Researcher: What is the target here?

Modeller: A phosphoglycerate mutase family protein from an unclassified Arenimonas bacterium; the family is best known for enzymes that move or remove phosphate groups. The chain shown may be only one domain of the protein.
Target sequence: MNAGKCRNAAMLALLISGAVSAQSHTVFLVRHAEKATEPVSDPPLSAAGMQRADTLAHLLANAKPVAIYTSQYQRTQLTAKPLVDAVGIAITVVPIDKATATEYPQQLREQICAQAPDSNAVIIGHSNTIPAIATAWTGHSVRPIADDEYNRILMLKLKECIVVESLDLRY

Researcher: And what does the site look like?

Modeller: Its centre is a strand edge, Val163 to Arg170, where greasy and charged residues alternate: Glu165, Leu167, Asp168, Leu169. Beside it lie Thr26, Phe28, Met155, Lys157 and Lys159. Helix residues His58, Leu59 and Leu60 form one flank, and Thr138, His140 and Ile162 form another.

Researcher: The binder is a 63-residue minibinder, and I'll ask about its swaps one at a time.
Starting design: MAKLYEVIRIPYEIDIKGKKIEVEFTVYSTDPNITPEEAIEENGDLEERLYIILEALEELLSR

Predicted structure:
Amino acid sequence: MNAGKCRNAAMLALLISGAVSAQSHTVFLVRHAEKATEPVSDPPLSAAGMQRADTLAHLLANAKPVAIYTSQYQRTQLTAKPLVDAVGIAITVVPIDKATATEYPQQLREQICAQAPDSNAVIIGHSNTIPAIATAWTGHSVRPIADDEYNRILMLKLKECIVVESLDLRY
Amino acid sequence: MAKLYEVIRIPYEIDIKGKKIEVEFTVYSTDPNITPEEAIEENGDLEERLYIILEALEELLSR
Repeated sequence: MNAGKCRNAAMLALLISGAVSAQSHTVFLVRHAEKATEPVSDPPLSAAGMQRADTLAHLLANAKPVAIYTSQYQRTQLTAKPLVDAVGIAITVVPIDKATATEYPQQLREQICAQAPDSNAVIIGHSNTIPAIATAWTGHSVRPIADDEYNRILMLKLKECIVVESLDLRY
Repeated sequence: MAKLYEVIRIPYEIDIKGKKIEVEFTVYSTDPNITPEEAIEENGDLEERLYIILEALEELLSR
């Protein structure tokens, strides 16, 4: 129990609920890897994209994610595949629906926060959805992902389902 | 939903095997009166989270 600081933080009710089991999740948000030029509709990964997916698996396997989220498009699922193979966790598809697109960040946060306490998750999305998720969760602008930018990881820490820290790095 | 305040935004540059990796670290809080030092101390596992990624990056860049 963090007696003095807890009272001074004016979060007594929240602190009491957190003192029993402070739930923390680190969430890795990444854009899908480079796509092929063919077919135009729902293309797979290019050769460079497949290599990037392997690199991403190497980078994230030690985080031991318990959940890996993708959209319905195969480029996000194919980007996840080497990580799936490395950690043995199946993909959870959370479809992007135009009618509910504004609810998409909330859907992901709810699923992540329902996982075991202190568990980690990976979200593989798109150049528009990854910054939108981070912006919706923090209430603050996140730098856009450029058309040719595939090497970026946003690493967000959720504490009691609220973002407390982010790291924005390139690999 | 509680309002989040951006308490700290710090750019870092990490040198791994001669390659410079740019990282930006941001801290948020719902407490408008929290100091930067208090916010960092409450989340004092930044190095552990970086370590997960940095160890893997070091292996990739060691070639």

Modeller: In its modelled complex, strand 2 pairs with the target's strand edge through Glu24, Thr26 and Tyr28, while helix 2 lays Leu46, Arg49, Ile53 and Leu57 across the neighbouring surface. Every structure and every verdict on binding here comes from computation, not from an experiment.

Researcher: Start with I53G, in helix 2. Is the variant predicted to bind the target more strongly?

Modeller: No, it is predicted to bind more weakly. Ile53 sits against the target's Phe28, Met155 and Leu169, and Gly53 has no lasting contact with any of them. Nearby, Arg49 loses Thr26 and Ala56 loses His58. The likely reason is that glycine has no side chain to fill a greasy pocket. The starting design remains the best design so far.

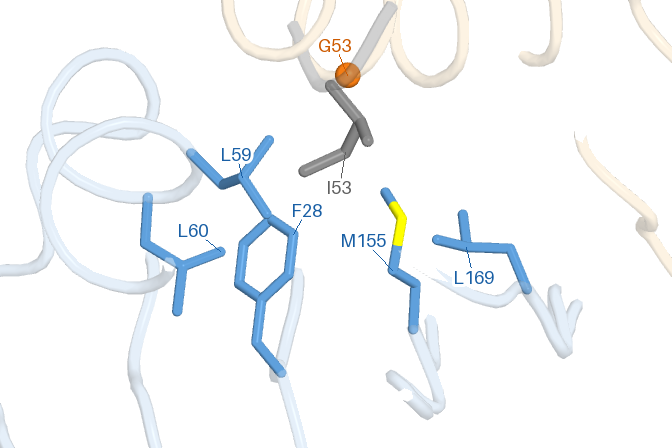
I53G, with the old side chain in gray, the new one in orange and the target's Phe28, Leu59, Leu60, Met155 and Leu169 in blue. Dashes in these pictures mark polar contacts in a single prediction; the discussion ignores those that don't recur across predictions.

Researcher: Next is Y28D, in strand 2. Is it an upgrade?

Modeller: No, it is a severe downgrade by prediction. Tyr28 packs against the target's Thr138, His140, Val163 and Val164, and its backbone hydrogen-bonds with that of Val164. With Asp28 the model gives no trustworthy placement of the binder, so there are no new contacts to read. A small, charged side chain is probably a poor substitute for a large aromatic one beside two valines. The swap is dropped.

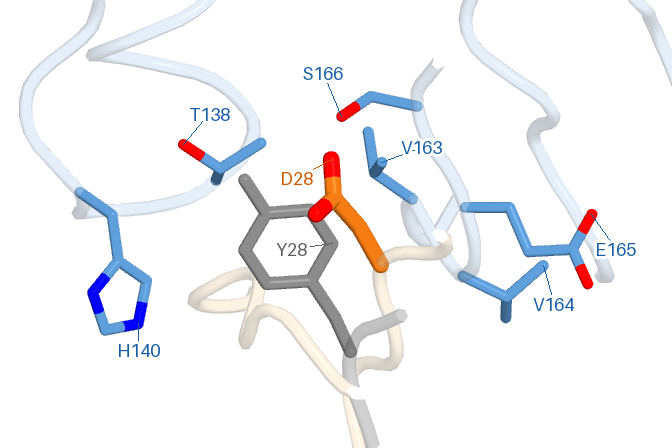
Y28D, laid onto the earlier design's pose, with the target's Thr138, His140, Val163, Val164, Glu165 and Ser166.

Researcher: L4F, in a loop near the start of the chain: does it hurt the binder's binding?

Modeller: Yes, the prediction is weaker binding. Leu4 touches the target's Thr138 and Ile162, and its backbone hydrogen-bonds to His140. Phe4 keeps that hydrogen bond and Ile162 but loses Thr138. Elsewhere, Thr30 loses Ile162 and Ile53 loses Leu169. Perhaps the bulkier ring fits less well in a space that suits leucine. Leu4 stays.

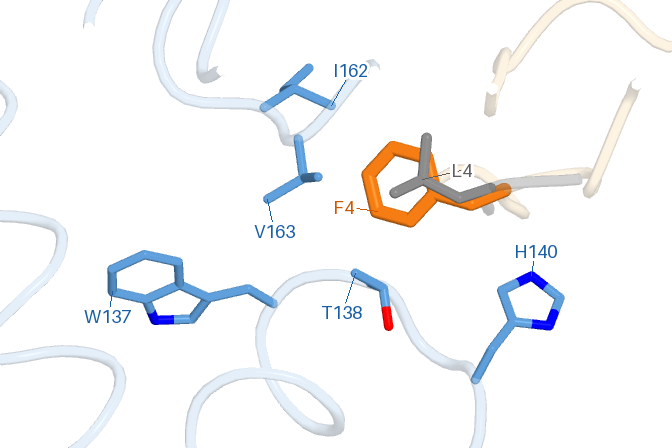
L4F, with the target's Trp137, Thr138, His140, Ile162 and Val163.

Researcher: Now E24K, in strand 2. Predict the outcome on complex formation with the target.

Modeller: Complex formation is predicted to be about equally favourable either way. Glu24 pairs backbone to backbone with the target's Asp168, though their negative charges sit close together. Lys24 keeps the pairing and removes the like charge, yet no salt bridge appears in its place. The unchanged backbone pairing may be what counts most here. The best design so far keeps Glu24.

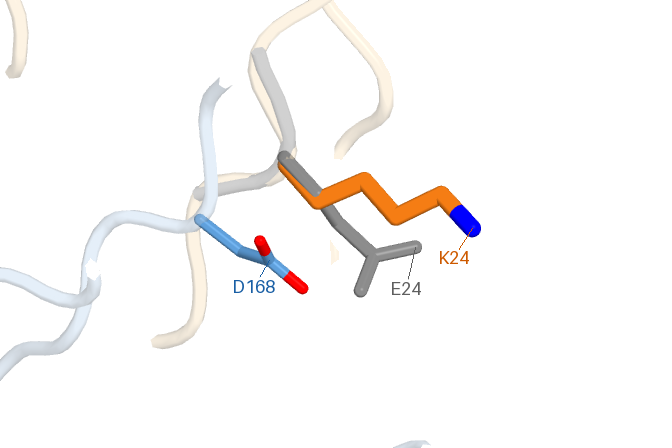
E24K, with the target's Asp168.

Researcher: Back to helix 2 with I53A. Does this variant outperform the best design so far?

Modeller: No, it is expected to underperform. Ala53 still reaches the target's Met155, but the contacts Ile53 makes with Phe28 and Leu169 are gone, and Ala56 again loses His58. As with glycine, the simplest inference is too little greasy bulk. Ile53 is retained.

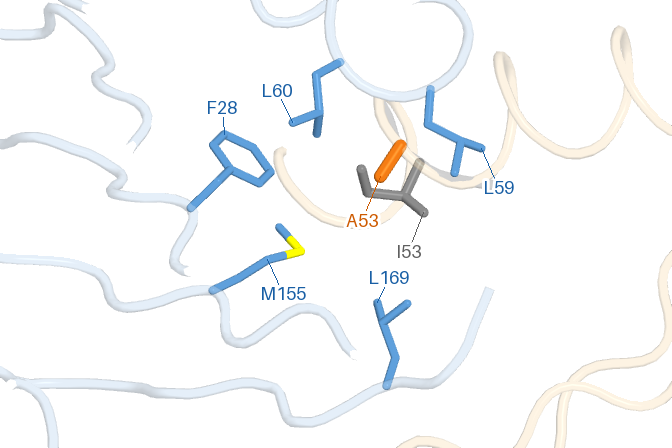
I53A, with the target's Phe28, Leu59, Leu60, Met155 and Leu169.

Researcher: V23H, in strand 2: is the variant predicted to bind more strongly?

Modeller: No, weaker binding is predicted. The contact partners don't change: both Val23 and His23 lie against the target's Leu167 and Leu169. So the contacts alone don't explain the drop; one possible reason is that a polar ring suits a pair of leucines less well than valine does. Val23 stays.

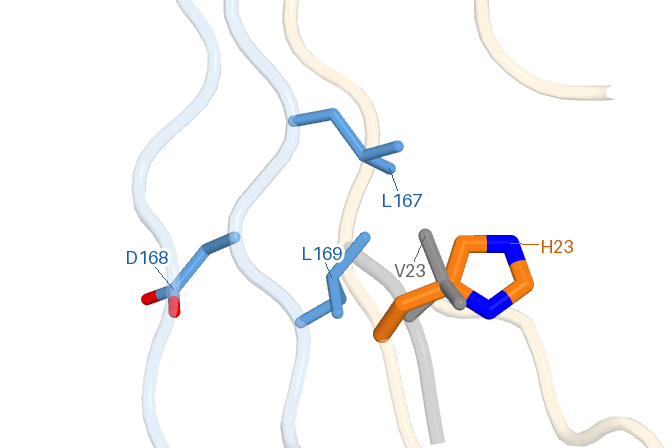
V23H, with the target's Leu167, Asp168 and Leu169.

Researcher: G44T is at the start of helix 2. Is it an upgrade?

Modeller: Yes, an upgrade by prediction. Gly44 has no lasting contact with the target, and Thr44 only grazes Glu165. Ile52 gains the target's Asn62, while Ile53 loses Leu169. Those small exchanges don't clearly account for the gain. Threonine is less flexible than glycine, which might steady the start of the helix, but that is a guess. G44T is carried forward, so the best design so far now has Thr44.

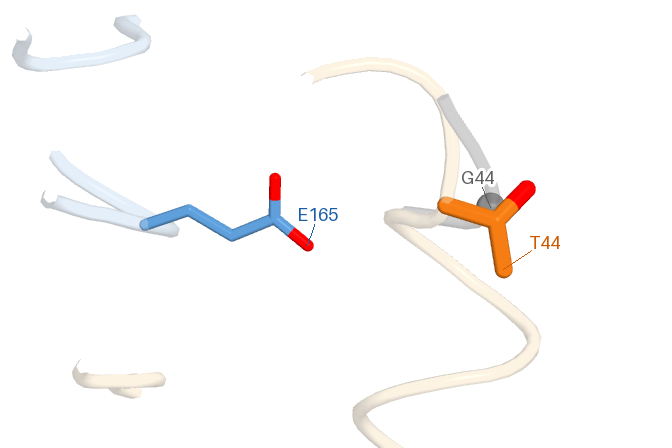
G44T, with the old binder laid onto the new pose and the target's Glu165 shown.

Researcher: With Thr44 in place, take Y28F. Does it hurt binding?

Modeller: Yes, it is predicted to weaken binding. Phe28 keeps the backbone pairing with the target's Val164 and all of Tyr28's packing, and adds Glu165. Around it, Asn43 trades its packing on Val164 for a hydrogen bond to Glu165, and Arg49 loses Thr26. The swap removes only a hydroxyl, and no contact recorded for Tyr28 clearly depends on it, so the cause stays open. Tyr28 remains.

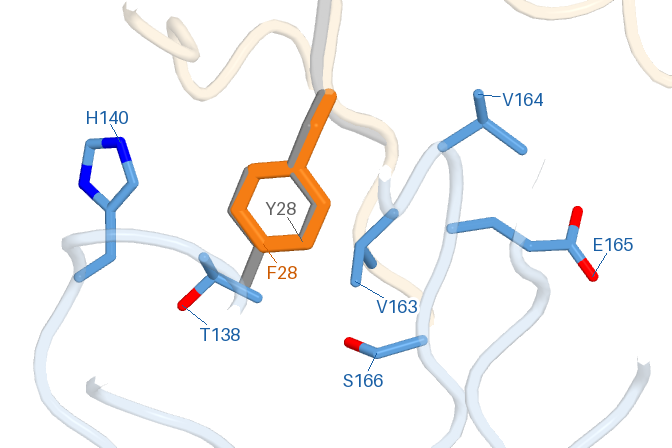
Y28F in the Thr44 design, with the target's Thr138, His140, Val163, Val164, Glu165 and Ser166.

Researcher: At the same position, Y28P. Predict the outcome on complex formation.

Modeller: Complex formation is predicted to be strongly disfavoured. The binder settles in a different pose, and Pro28 has no steady contact with the target. Tyr28's packing and its backbone pairing with Val164 both disappear. Proline lacks the backbone N-H that strand pairing commonly uses, which probably contributes. The swap goes no further.

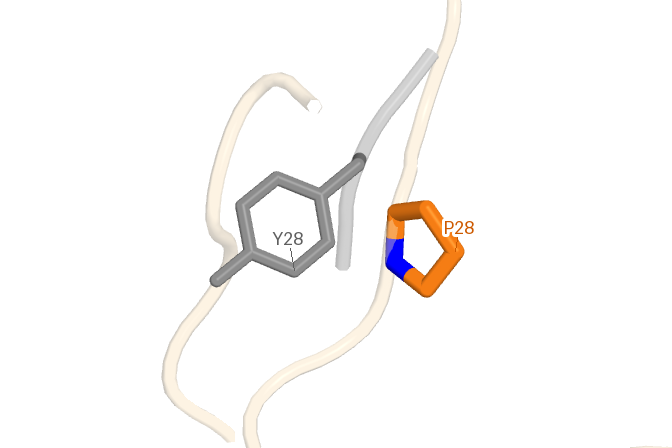
Y28P, with the old binder laid onto the new pose; no target residue is close enough to be drawn.

Researcher: R49H, in the middle of helix 2. Does this variant outperform the best design so far?

Modeller: Yes, it is predicted to outperform it. In the Thr44 design, Arg49 packs on the target's Thr26 and hydrogen-bonds to it. His49 does both, and adds a hydrogen bond to Asn120 and packing on Phe28. Nearby, Leu46 gains Thr26, and Asp45 moves its salt bridge from Lys157 to Lys159 while its backbone gains a hydrogen bond to Glu165. Thr30 loses Ile162. Histidine may suit this spot because it is both polar and aromatic, with a polar partner and a phenylalanine within reach. The best design so far now carries G44T/R49H.

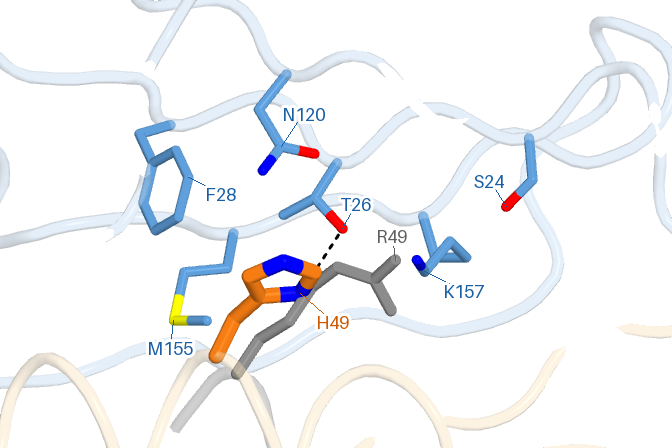
R49H, with the target's Ser24, Thr26, Phe28, Asn120, Met155 and Lys157.

Researcher: K20I, in strand 2: is it predicted to bind more strongly?

Modeller: No, it appears comparable in the predictions. Lys20 and Ile20 both just brush the target's Arg170, and Leu50 loses Leu169. A residue this far out at the edge probably has little influence. Lys20 stays.

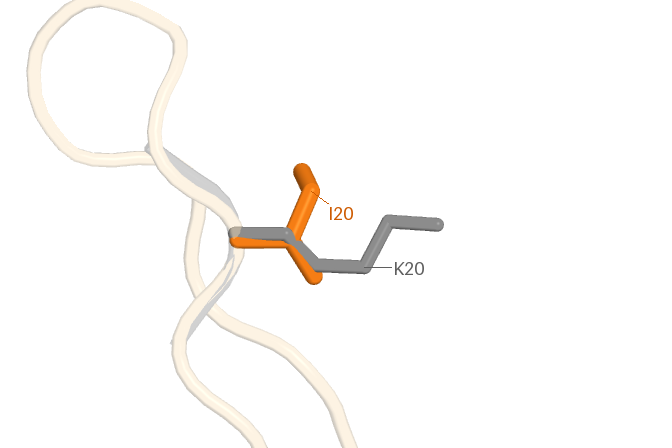
K20I, where no target residue is close enough to be drawn.

Researcher: Y28F again, this time alongside Thr44 and His49. Is it an upgrade?

Modeller: No, it is predicted to be a sidegrade. Phe28 keeps every contact of Tyr28: Thr138, His140, Val163 and Val164, with the backbone pairing intact. So the cost of losing the hydroxyl seems to depend on the surrounding design. With Arg49 the swap came with a lost Thr26 contact; with His49 no such loss appears, though that doesn't prove the cause. Tyr28 is kept.

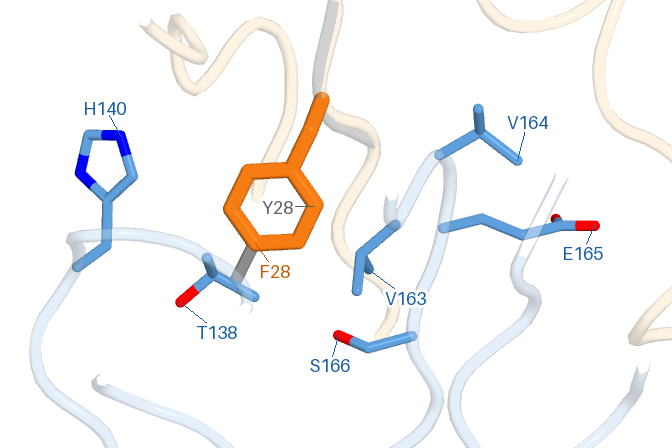
Y28F in the Thr44 and His49 design, with the target's Thr138, His140, Val163, Val164, Glu165 and Ser166.

Researcher: F25K, in strand 2. Does it hurt the binder's binding?

Modeller: No, it is predicted to help. Phe25 packs on the target's Glu165 and Leu167. Lys25 still lies along Leu167, and now forms a salt bridge with Glu165. Glu6 gains His140 and Val23 regains Leu167, while Asn43 loses Val164 and Glu47 ends up near Glu165, a like charge. The likeliest reason is that a positive side chain answers Glu165 better than a greasy ring does. F25K joins the best design so far, giving F25K/G44T/R49H.

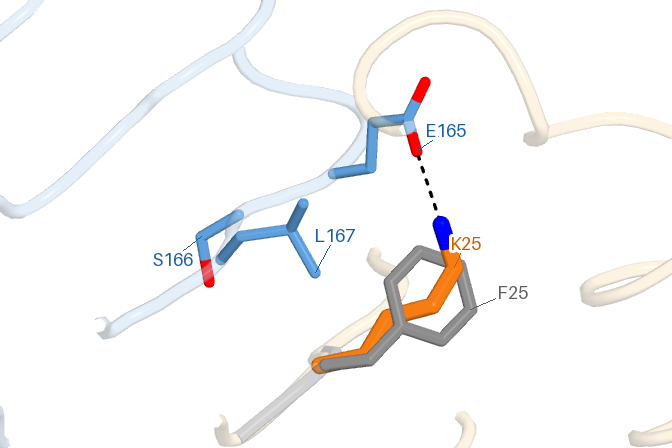
F25K, with the target's Glu165, Ser166 and Leu167.

Researcher: E59Q, near the end of helix 2. Predict the outcome on complex formation.

Modeller: It is predicted to leave complex formation essentially unaffected. Glu59 hydrogen-bonds to the target's His58; Gln59 has no steady contact, and Val23 loses Leu167. That hydrogen bond probably adds little to the predicted binding. Glu59 stays.

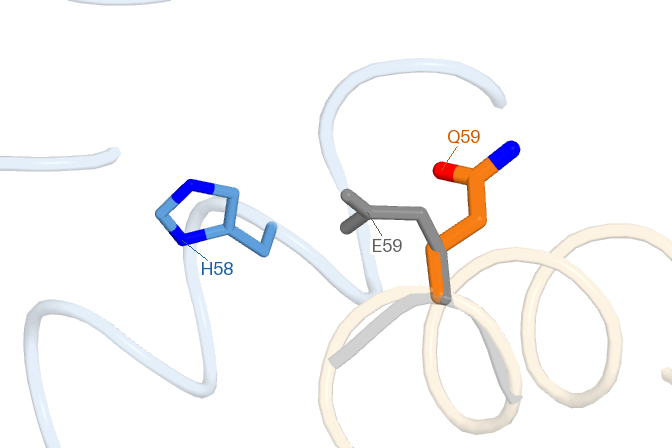
E59Q, with the target's His58.

Researcher: R9K, in strand 1. Does it outperform the best design so far?

Modeller: No, the two are predicted to perform alike. Arg9 only skims the target's Ser141, and Lys9 doesn't reach it steadily. The swap keeps the positive charge and gives up a marginal contact, so a small effect is unsurprising. Arg9 stays.

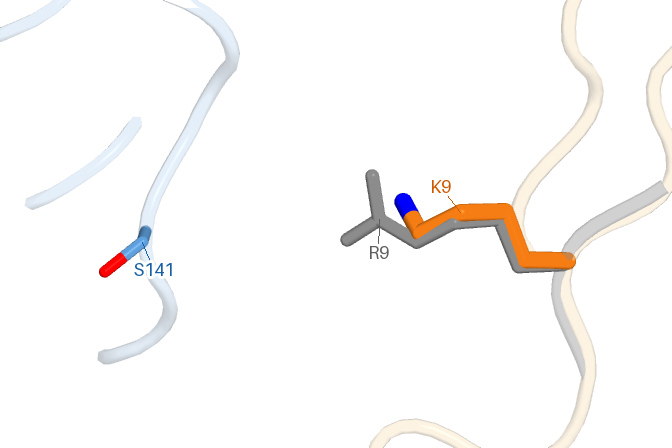
R9K, with the target's Ser141.

Researcher: And I21F, in strand 2: is the variant predicted to bind more strongly?

Modeller: No, it looks comparable by prediction. Ile21 and Phe21 both pack on the target's Tyr171. Leu57 gains that tyrosine and Lys19 loses it, so the exchange seems roughly even. Ile21 stays.

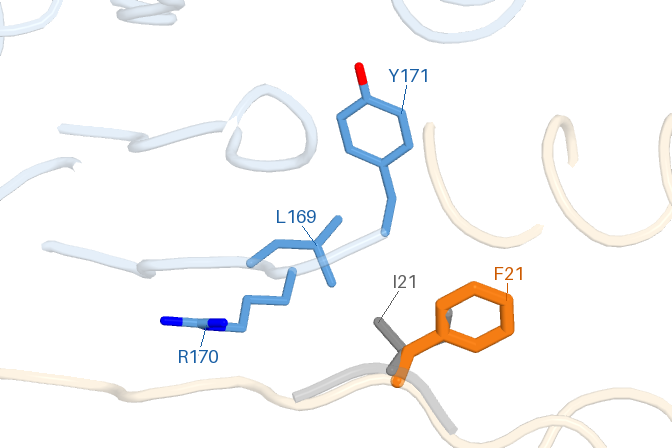
I21F, with the target's Leu169, Arg170 and Tyr171.

Researcher: Which design is the overall best?

Modeller: The one carrying F25K/G44T/R49H, predicted to bind far better than the starting design.
Final design: MAKLYEVIRIPYEIDIKGKKIEVEKTVYSTDPNITPEEAIEENTDLEEHLYIILEALEELLSR

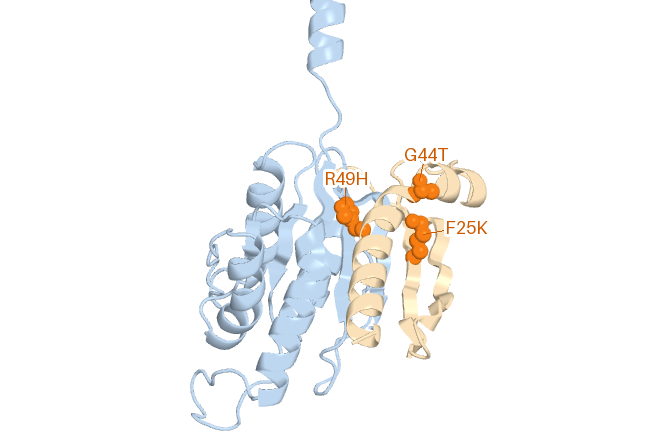
The whole final complex, with the target in pale blue, the binder in pale orange and the side chains that differ from the start as orange spheres.

Researcher: So what does this target want from a binder?

Modeller: The predictions favor a strand that pairs with the target's Val164 to Asp168 edge, backed by a helix with a greasy face. Position 53 needs real bulk: isoleucine reaches Phe28, Met155 and Leu169, while alanine and glycine both lose ground. Position 28 wants a large aromatic side chain. Tyrosine is the safer choice, since phenylalanine is worse in one design and equal in another; aspartate and proline are best avoided. Leucine is preferred to phenylalanine at position 4, and valine to histidine at position 23.

Charge and polarity matter where the target offers a partner. Lysine at position 25 can meet Glu165 and still cover Leu167, and histidine at position 49 suits Thr26, Asn120 and Phe28. Threonine beats glycine at position 44, though the contacts don't say why. The single swaps tried at positions 9, 20, 21, 24 and 59 make little predicted difference, so those places look tolerant. Whether any of these designs really binds remains unknown.